The target is a GNAT family N-acetyltransferase from Actinomycetes.

Target sequence: MRIRAATREDLPLLRELERAAGAPFTAIGMPEIAEDEPPTVEELAHYLDGGTALVALSDEGGGRAGGDADDGRAGGEEGERGTPVGYLLAEPVDGALHIEQVSVHPGHARRGIGRALIEHLAATTDAPALTLTTFADVPWNAPYYARFGFRPLADAEITPGLREIRRREAGHGLDRWPRLCMRREIGAGLS

Starting minibinder: MTEEEKMIEILKKAFELAKKEGLSEEEISLMKQFIKFQRKEWFKIDAMPASAEEVLEAFKISKNQ

The two are predicted to dock like this:
Amino acid sequence: MRIRAATREDLPLLRELERAAGAPFTAIGMPEIAEDEPPTVEELAHYLDGGTALVALSDEGGGRAGGDADDGRAGGEEGERGTPVGYLLAEPVDGALHIEQVSVHPGHARRGIGRALIEHLAATTDAPALTLTTFADVPWNAPYYARFGFRPLADAEITPGLREIRRREAGHGLDRWPRLCMRREIGAGLS
Amino acid sequence: MTEEEKMIEILKKAFELAKKEGLSEEEISLMKQFIKFQRKEWFKIDAMPASAEEVLEAFKISKNQ
């Protein structure tokens, strides 16, 4: 598995990854769960210009679907043209780097791809901290992030930018479910 | 069996369990919304509920308000 910065050519593939995550629900007669409005290519492109966008590429997907198509055609094919199996979007918020999205292809679940994306971000950013939002009361969400150094933020610790993010979540219907903000301090960074 | 197939099986059983416990059609619809948002978290963190009972309990706790 390799992780690299996303390019504009990756963006339609990230949208397809989100659709693939929903397809099994349609197949079992639950299209409401499958309904996925992935960000537009334009919305994703903002992370290339003003934020951070990472893609994870599978080495096994180096079959590049048969090995034939990758030889000599797309130079760096393995690092650039491979099919993304996960991605991460982050943006600066109040001096920290806020993880807006981490998505992993369901066919590649439980291979540590989400963790690898977050750790790559932590290793390569010069921000002093990472932040994210997640479900507060679900028994697996916050405890998972705690193992990677995230701690929940008390209300008094929530910065104005994080409050705005919570308001945007409410506009998408997430305010019905208890949410919390978490923060991970980054050391001296990579320099 | 793939992790995706395991997830689908758990979810089918969770809805069966919800109906058996007498959840209304409105509550079932809300449970679908909860799962719609939660499935994005499951793949993000490589964590999934281990059972239908865990899914239903998480829904009940989370909809409390």
């Amino acid at each position: 598995m390799r992780i690299r910065a996303a390019t504009r050519e990756d963006l339609p593939l990230l949208r397809e990854l989100e659709r693939a995550a929903g397809a099994p629900f349609t197949a079992i007669g639950m299209p409401e769960i499958a309904e996925d409005e992935p960000p537009t290519v334009e919305e994703l492109a903002h992370y290339l210009d003003g934020g951070t966008a990472l893609v994870a590429l599978s080495d096994e997907g180096g079959g590049r679907a048969g090995g034939d198509a990758d030889d000599g055609r797309a130079g760096g094919e393995e690092g650039e043209r491979g099919t993304p199996v996960g991605y991460l979007l982050a943006e600066p918020v109040d001096g920290a780097l806020h993880i807006e999205q981490v998505s992993v292809h369901p066919g590649h679940a439980r291979r540590g791809i989400g963790r690898a994306l977050i750790e790559h971000l932590a290793a390569t950013t010069d921000a002093p901290a990472l932040t994210l939002t997640t479900f507060a009361d679900v028994p697996w969400n916050a405890p998972y992030y705690a193992r990677f150094g995230f701690r929940p933020l008390a209300d008094a610790e929530i910065t104005p930018g994080l409050r705005e993010i919570r308001r945007r979540e409410a506009g998408h219907g997430l305010d019905r479910w208890p949410r919390l903000c978490m923060r991970r301090e980054i050391g001296a960074g990579l320099s | 069996m793939t992790e995706e197939e395991k997830m689908i099986e758990i979810l089918k059983k969770a809805f069966e369990l919800a109906k058996k416990e007498g959840l209304s059609e409105e509550e079932i619809s809300l449970m679908k919304q909860f799962i719609k948002f939660q499935r994005k978290e499951w793949f993000k963190i490589d964590a999934m509920p281990a059972s239908a009972e865990e899914v239903l309990e998480a829904f009940k706790i989370s909809k409390n308000q």

All structures and effects on binding here are a prediction model's best guesses, not measurements.

Can you tell me whether swapping the binder's Glu4 to Tyr and Phe43 to Glu improves or worsens binding?

It is predicted to improve it, and both swaps carry forward. Tyr4 keeps the contacts with target Pro24 and Pro106, and also lies against Ala21 and hydrogen-bonds to its backbone. Glu43 gives up packing against target Ala21, Pro106 and Ala109 and sits near the like-charged Glu18. Tyr4 looks the likelier help, but this mutant cannot separate the two.

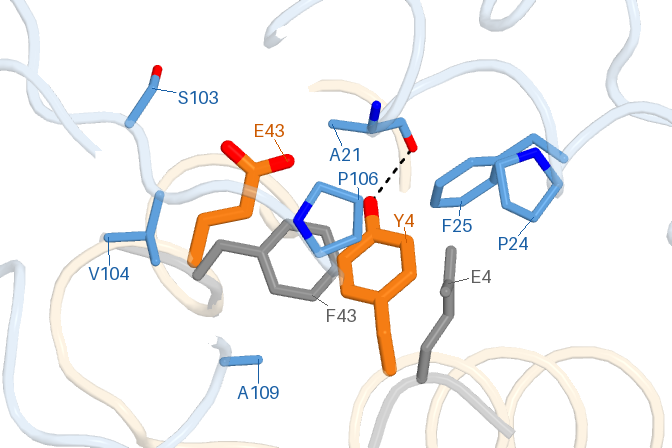
Glu4 to Tyr and Phe43 to Glu, with old side chains gray, new ones orange, and target residues including Ala21, Pro24 and Pro106 blue. Only one of the repeated predictions is pictured each time, with dashes for its possible hydrogen bonds; the description keeps to bonds found in a majority of the models.

Is the mutant with Phe37 to Val, Asp46 to Glu and Gln65 to Val going to bind worse?

Yes, it is predicted to bind worse than the best design so far. The smaller Val37 loses target Leu174, and Val65 loses target Asp137. Glu46 still hydrogen-bonds to the target backbone, from Arg110 to Ile113, so the lost packing may be the cost.

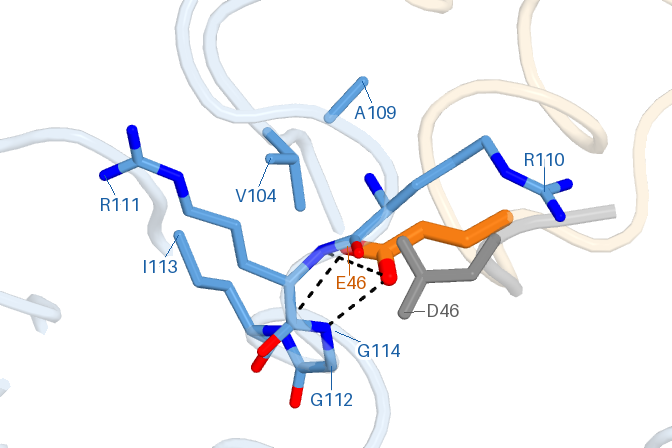
Asp46 to Glu, beside target Arg110, Arg111, Gly112 and Ile113.

Is Phe37 to Gly with Trp42 to Ala something I'd regret ordering?

Probably; predicted binding gets worse. Phe37 rests against target Phe135, Leu174 and Trp177, whereas glycine only grazes Phe135. Ala42 loses the contact with target Trp140. Removing both rings likely leaves hydrophobic surface uncovered, and glycine may also loosen the binder's second helix.

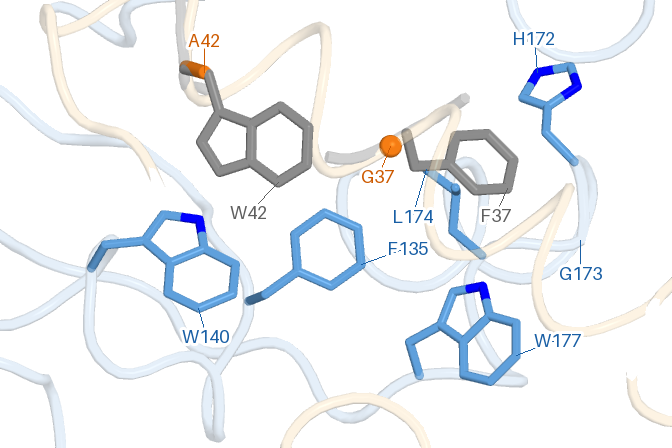
Phe37 to Gly and Trp42 to Ala, with target Phe135, Trp140, Leu174 and Trp177.

Do Tyr4 to Lys, Gln38 to Leu and Glu54 to Asp together improve or worsen binding?

They worsen it, by the model's estimate. Lys4 loses the hydrogen bond to target Ala21. Leu38 adds packing against target Val138 but cannot hydrogen-bond to Asn141 as glutamine does, and the shorter Asp54 hardly reaches target Trp140. Any of these losses could matter.

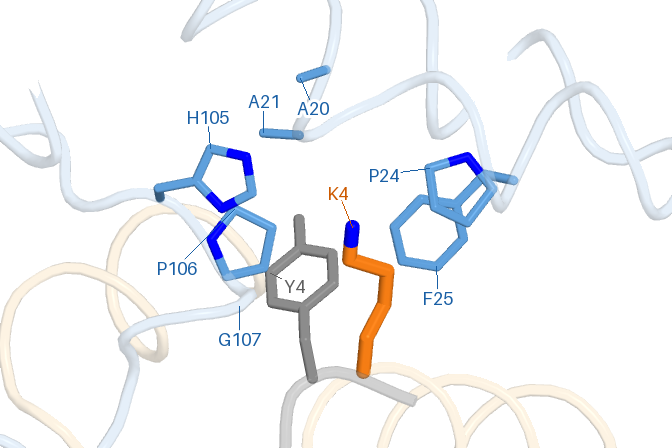
Tyr4 to Lys, near target Ala21, Pro24 and Pro106.

Will the Asp46 to Arg mutant bind the target worse?

Yes, far worse in the prediction. From a binder loop, Asp46 hydrogen-bonds to the backbone of target Arg110 and Gly112, while arginine merely brushes that region. Backbone NH groups at the start of a helix suit a small, negative side chain, which probably explains why a long, positive one fares so poorly.

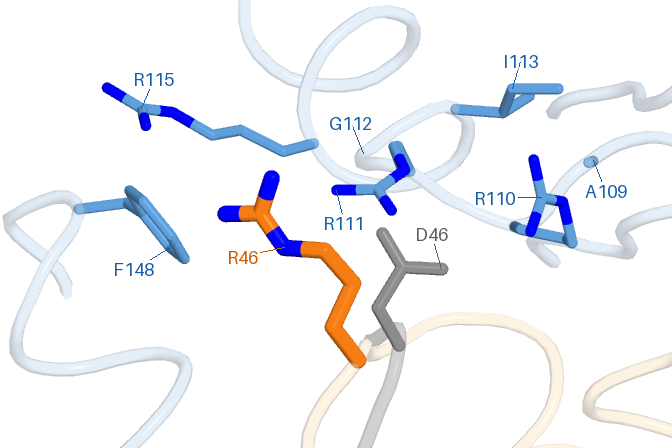
Asp46 to Arg, with target Arg110, Arg111, Gly112 and Arg115.

Would I regret ordering Met7 to Glu, binding-wise?

Probably; binding is expected to weaken. Met7, in the first helix, only skims target Phe25, and glutamate makes no lasting contact. So small a change in contacts explains little, though a charge may be unwelcome beside that hydrophobic ring.

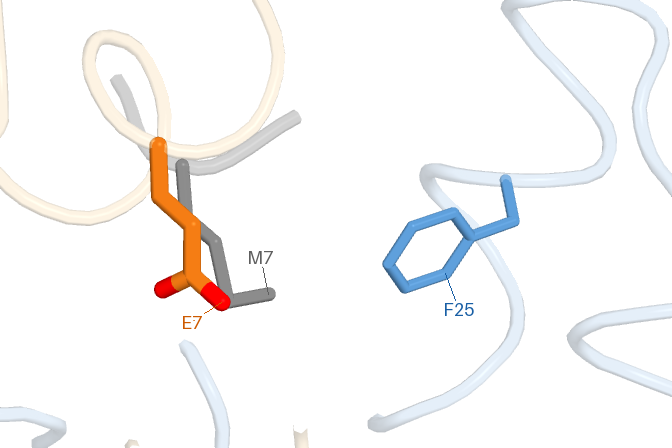
Met7 to Glu, beside target Phe25.

Can you tell me whether Lys12 to Trp with Ile35 to Met helps or hurts?

It hurts predicted binding. Binder position 12 trades target Ile28 for Met30, while position 35 trades target Met30 for Ile33. The binder's Lys32 also loses its hydrogen bond to target Gly29. Contacts are mostly reshuffled, and they offer no clear cause.

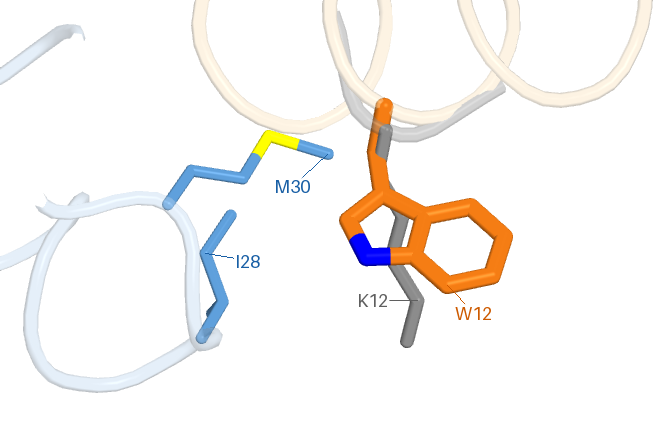
Lys12 to Trp, with target Ile28 and Met30.

Is the Ala47 to Met mutant going to bind worse?

No, about equally, the model suggests. In the binder's loop, Ala47 lightly touches target Arg110 and Trp140, and methionine settles against Trp140. Meanwhile the binder's Glu41 loses a hydrogen bond to target Asn141, perhaps offsetting the gain. The swap is not kept.

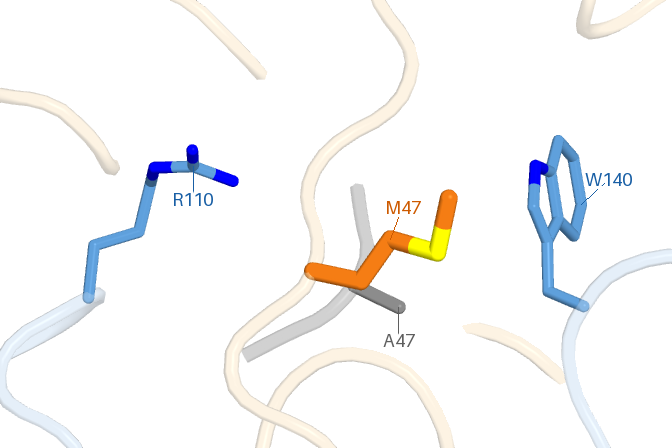
Ala47 to Met, with target Arg110 and Trp140.

Is the combination of Phe15 to Leu, Arg39 to Gln and Glu41 to Tyr one I'd regret ordering?

No, it improves computed binding and becomes the best design so far. Leu15 still meets target Met30, and Gln39 still meets target Phe25 and Ile33. Tyr41 exchanges hydrogen bonds with target Thr134, Asn141 and Tyr145 for packing against Phe135. Elsewhere, the binder's Lys44 gains a salt bridge to target Glu18. Having fewer charges against hydrophobic surface may help, but no single swap can take the credit.

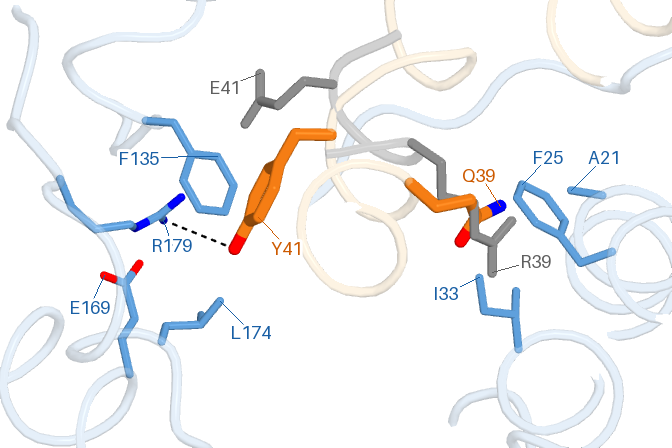
Glu41 to Tyr and Arg39 to Gln, with target Phe25, Ile33, Phe135 and Leu174.

Does Glu3 to Asn with Tyr4 to Glu improve or worsen binding?

It worsens it greatly, as modelled. Asn3 replaces packing against target Arg110 with a hydrogen bond to the backbone of Ala109. Glu4 gains a backbone hydrogen bond with target Pro106 but loses both the packing and the bond at Ala21. The new bonds apparently cannot make up for what is lost.

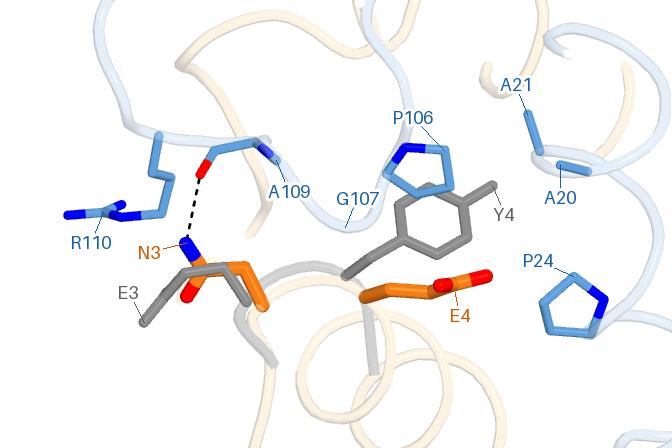
Tyr4 to Glu and Glu3 to Asn, near target Ala21, Pro106, Ala109 and Arg110.

Will the mutant carrying Tyr4 to Asp and Glu43 to Lys bind worse?

Yes, weaker binding is predicted. The short Asp4 keeps target Pro106 but loses Ala21 and Pro24. Lys43 does more than the glutamate, touching target Ala21 and forming a backbone hydrogen bond with Val104, yet the binder's Lys44 loses its salt bridge. Removing Tyr4 is again a plausible cause.

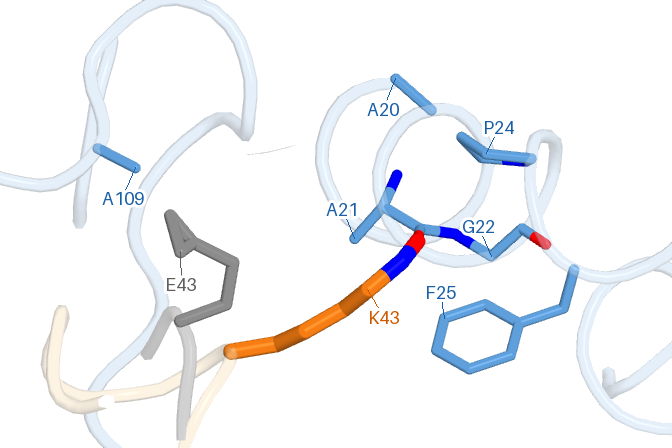
Glu43 to Lys, near target Ala21, Pro24 and Phe25.

Would I be sorry to order Ile8 to Tyr, Lys44 to Thr and Pro49 to Tyr together?

Probably; predicted binding gets far worse. Before the swaps, Ile8 nestles against target Pro24, Phe25 and Ile28, Lys44 pairs with target Glu18, and Pro49 leans on target Trp140. The model cannot place this mutant reliably, so its contacts are unknown. Crowding by the tyrosines or loss of the salt bridge could be responsible.

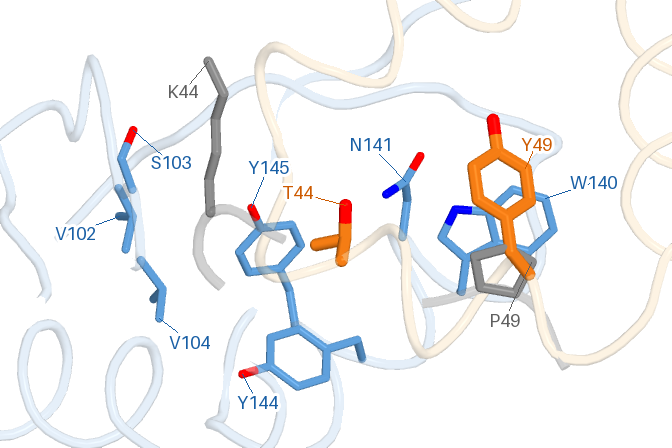
Lys44 to Thr and Pro49 to Tyr, laid onto the earlier design's pose, with target Ser103, Val104 and Trp140.

Can you tell me whether Glu43 to Tyr strengthens or weakens binding?

It is predicted to strengthen it, and the swap is kept. At the end of the second helix, Glu43 scarcely contacts target Val104, whereas tyrosine lies against target Phe25. An aromatic ring likely suits that neighbor better than a charge does. The binder's Gln38 also gains a hydrogen bond to target Trp140, though its Asp46 lets go of target Arg110.

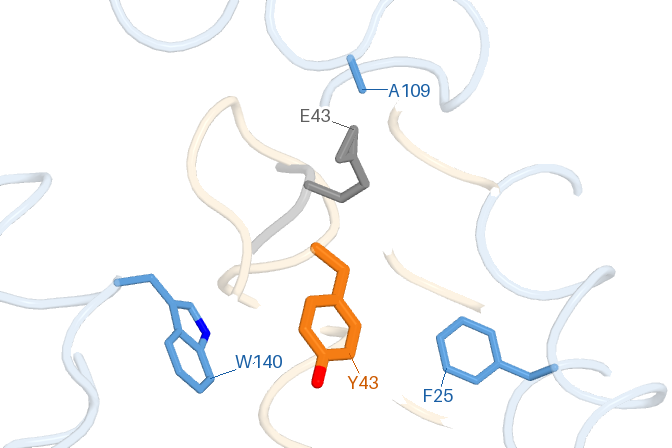
Glu43 to Tyr, with target Phe25, Ala109 and Trp140.

Is the mutant with Lys44 to Asn, Pro49 to Ile and Phe59 to Val going to bind the target worse?

Yes, it is predicted to bind far worse. In the best design so far, Lys44 forms a salt bridge with target Glu18, Pro49 rests on target Trp140, and Phe59, in the third helix, meets target Trp177. The model finds no dependable fit for the mutant, so its new contacts cannot be read. Losing the charge, the proline's hold on the loop's shape or the aromatic ring could each contribute.

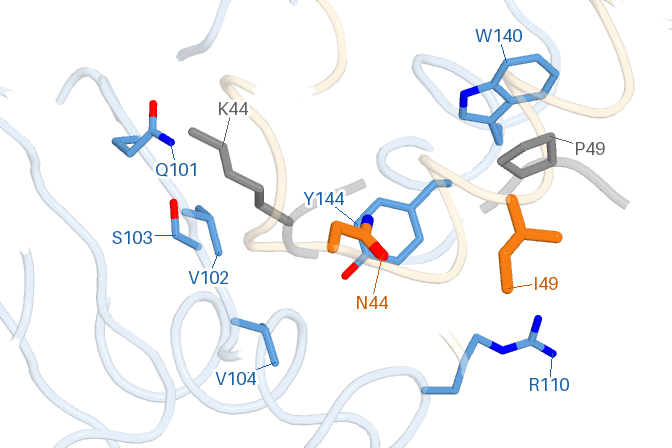
Lys44 to Asn and Pro49 to Ile, laid onto the earlier design's pose, with target Ser103, Val104 and Trp140.

Is Tyr4 to Met something I'd regret ordering?

Probably; the model expects it to bind far worse. Methionine packs against target Ala21, Pro24 and Pro106 but lacks tyrosine's hydrogen bond to the Ala21 backbone. Although contacts shift elsewhere too, this lone swap suggests that packing is not enough here and that the ring with its hydroxyl matters.

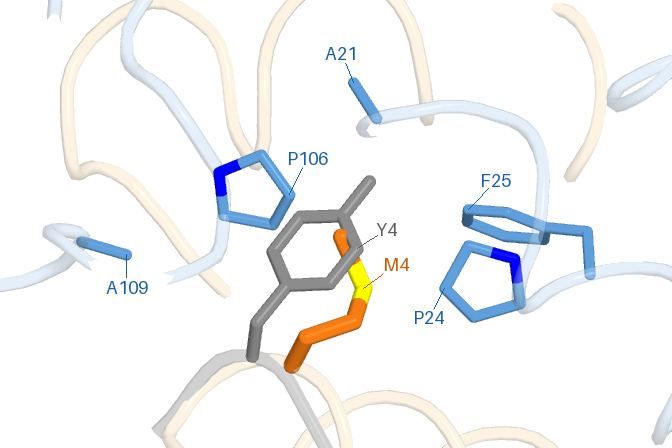
Tyr4 to Met, near target Ala21, Pro24 and Pro106.

Which design comes out best overall?

It is the one carrying Glu4 to Tyr, Phe15 to Leu, Arg39 to Gln, Glu41 to Tyr and, by way of glutamate, Phe43 to Tyr. It is predicted to bind far better than the start, with a confidently modelled interface.

Its sequence: MTEYEKMIEILKKALELAKKEGLSEEEISLMKQFIKFQQKYWYKIDAMPASAEEVLEAFKISKNQ

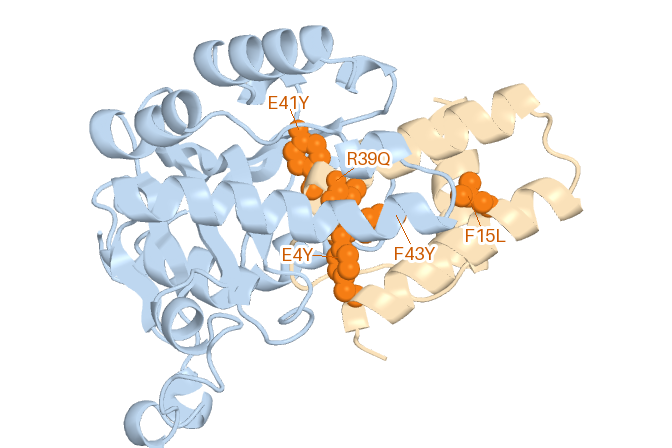
The whole final complex, with the target pale blue, the binder pale orange and side chains that differ from the start as orange spheres.

What does this target want from a binder?

The predictions most clearly favor three binder residues, each tested by a lone swap: Tyr4, which hydrogen-bonds to target Ala21; the small, negative Asp46, which meets the target backbone from Gly112 to Arg115; and the aromatic Tyr43, which covers target Phe25.

Less certainly, since these changed in groups, they favor a large ring at binder position 37 against target Phe135, Leu174 and Trp177, a hydrogen-bonding Gln38, and uncharged Gln39 and Tyr41 alongside Leu15. They also favor keeping the binder's Ile8, Pro49 and Phe59 for packing and its positive Lys44 opposite target Glu18.

They argue against replacing the binder's Tyr4, putting arginine at position 46 or glutamate at position 7, and stripping the rings from positions 37 and 42 together.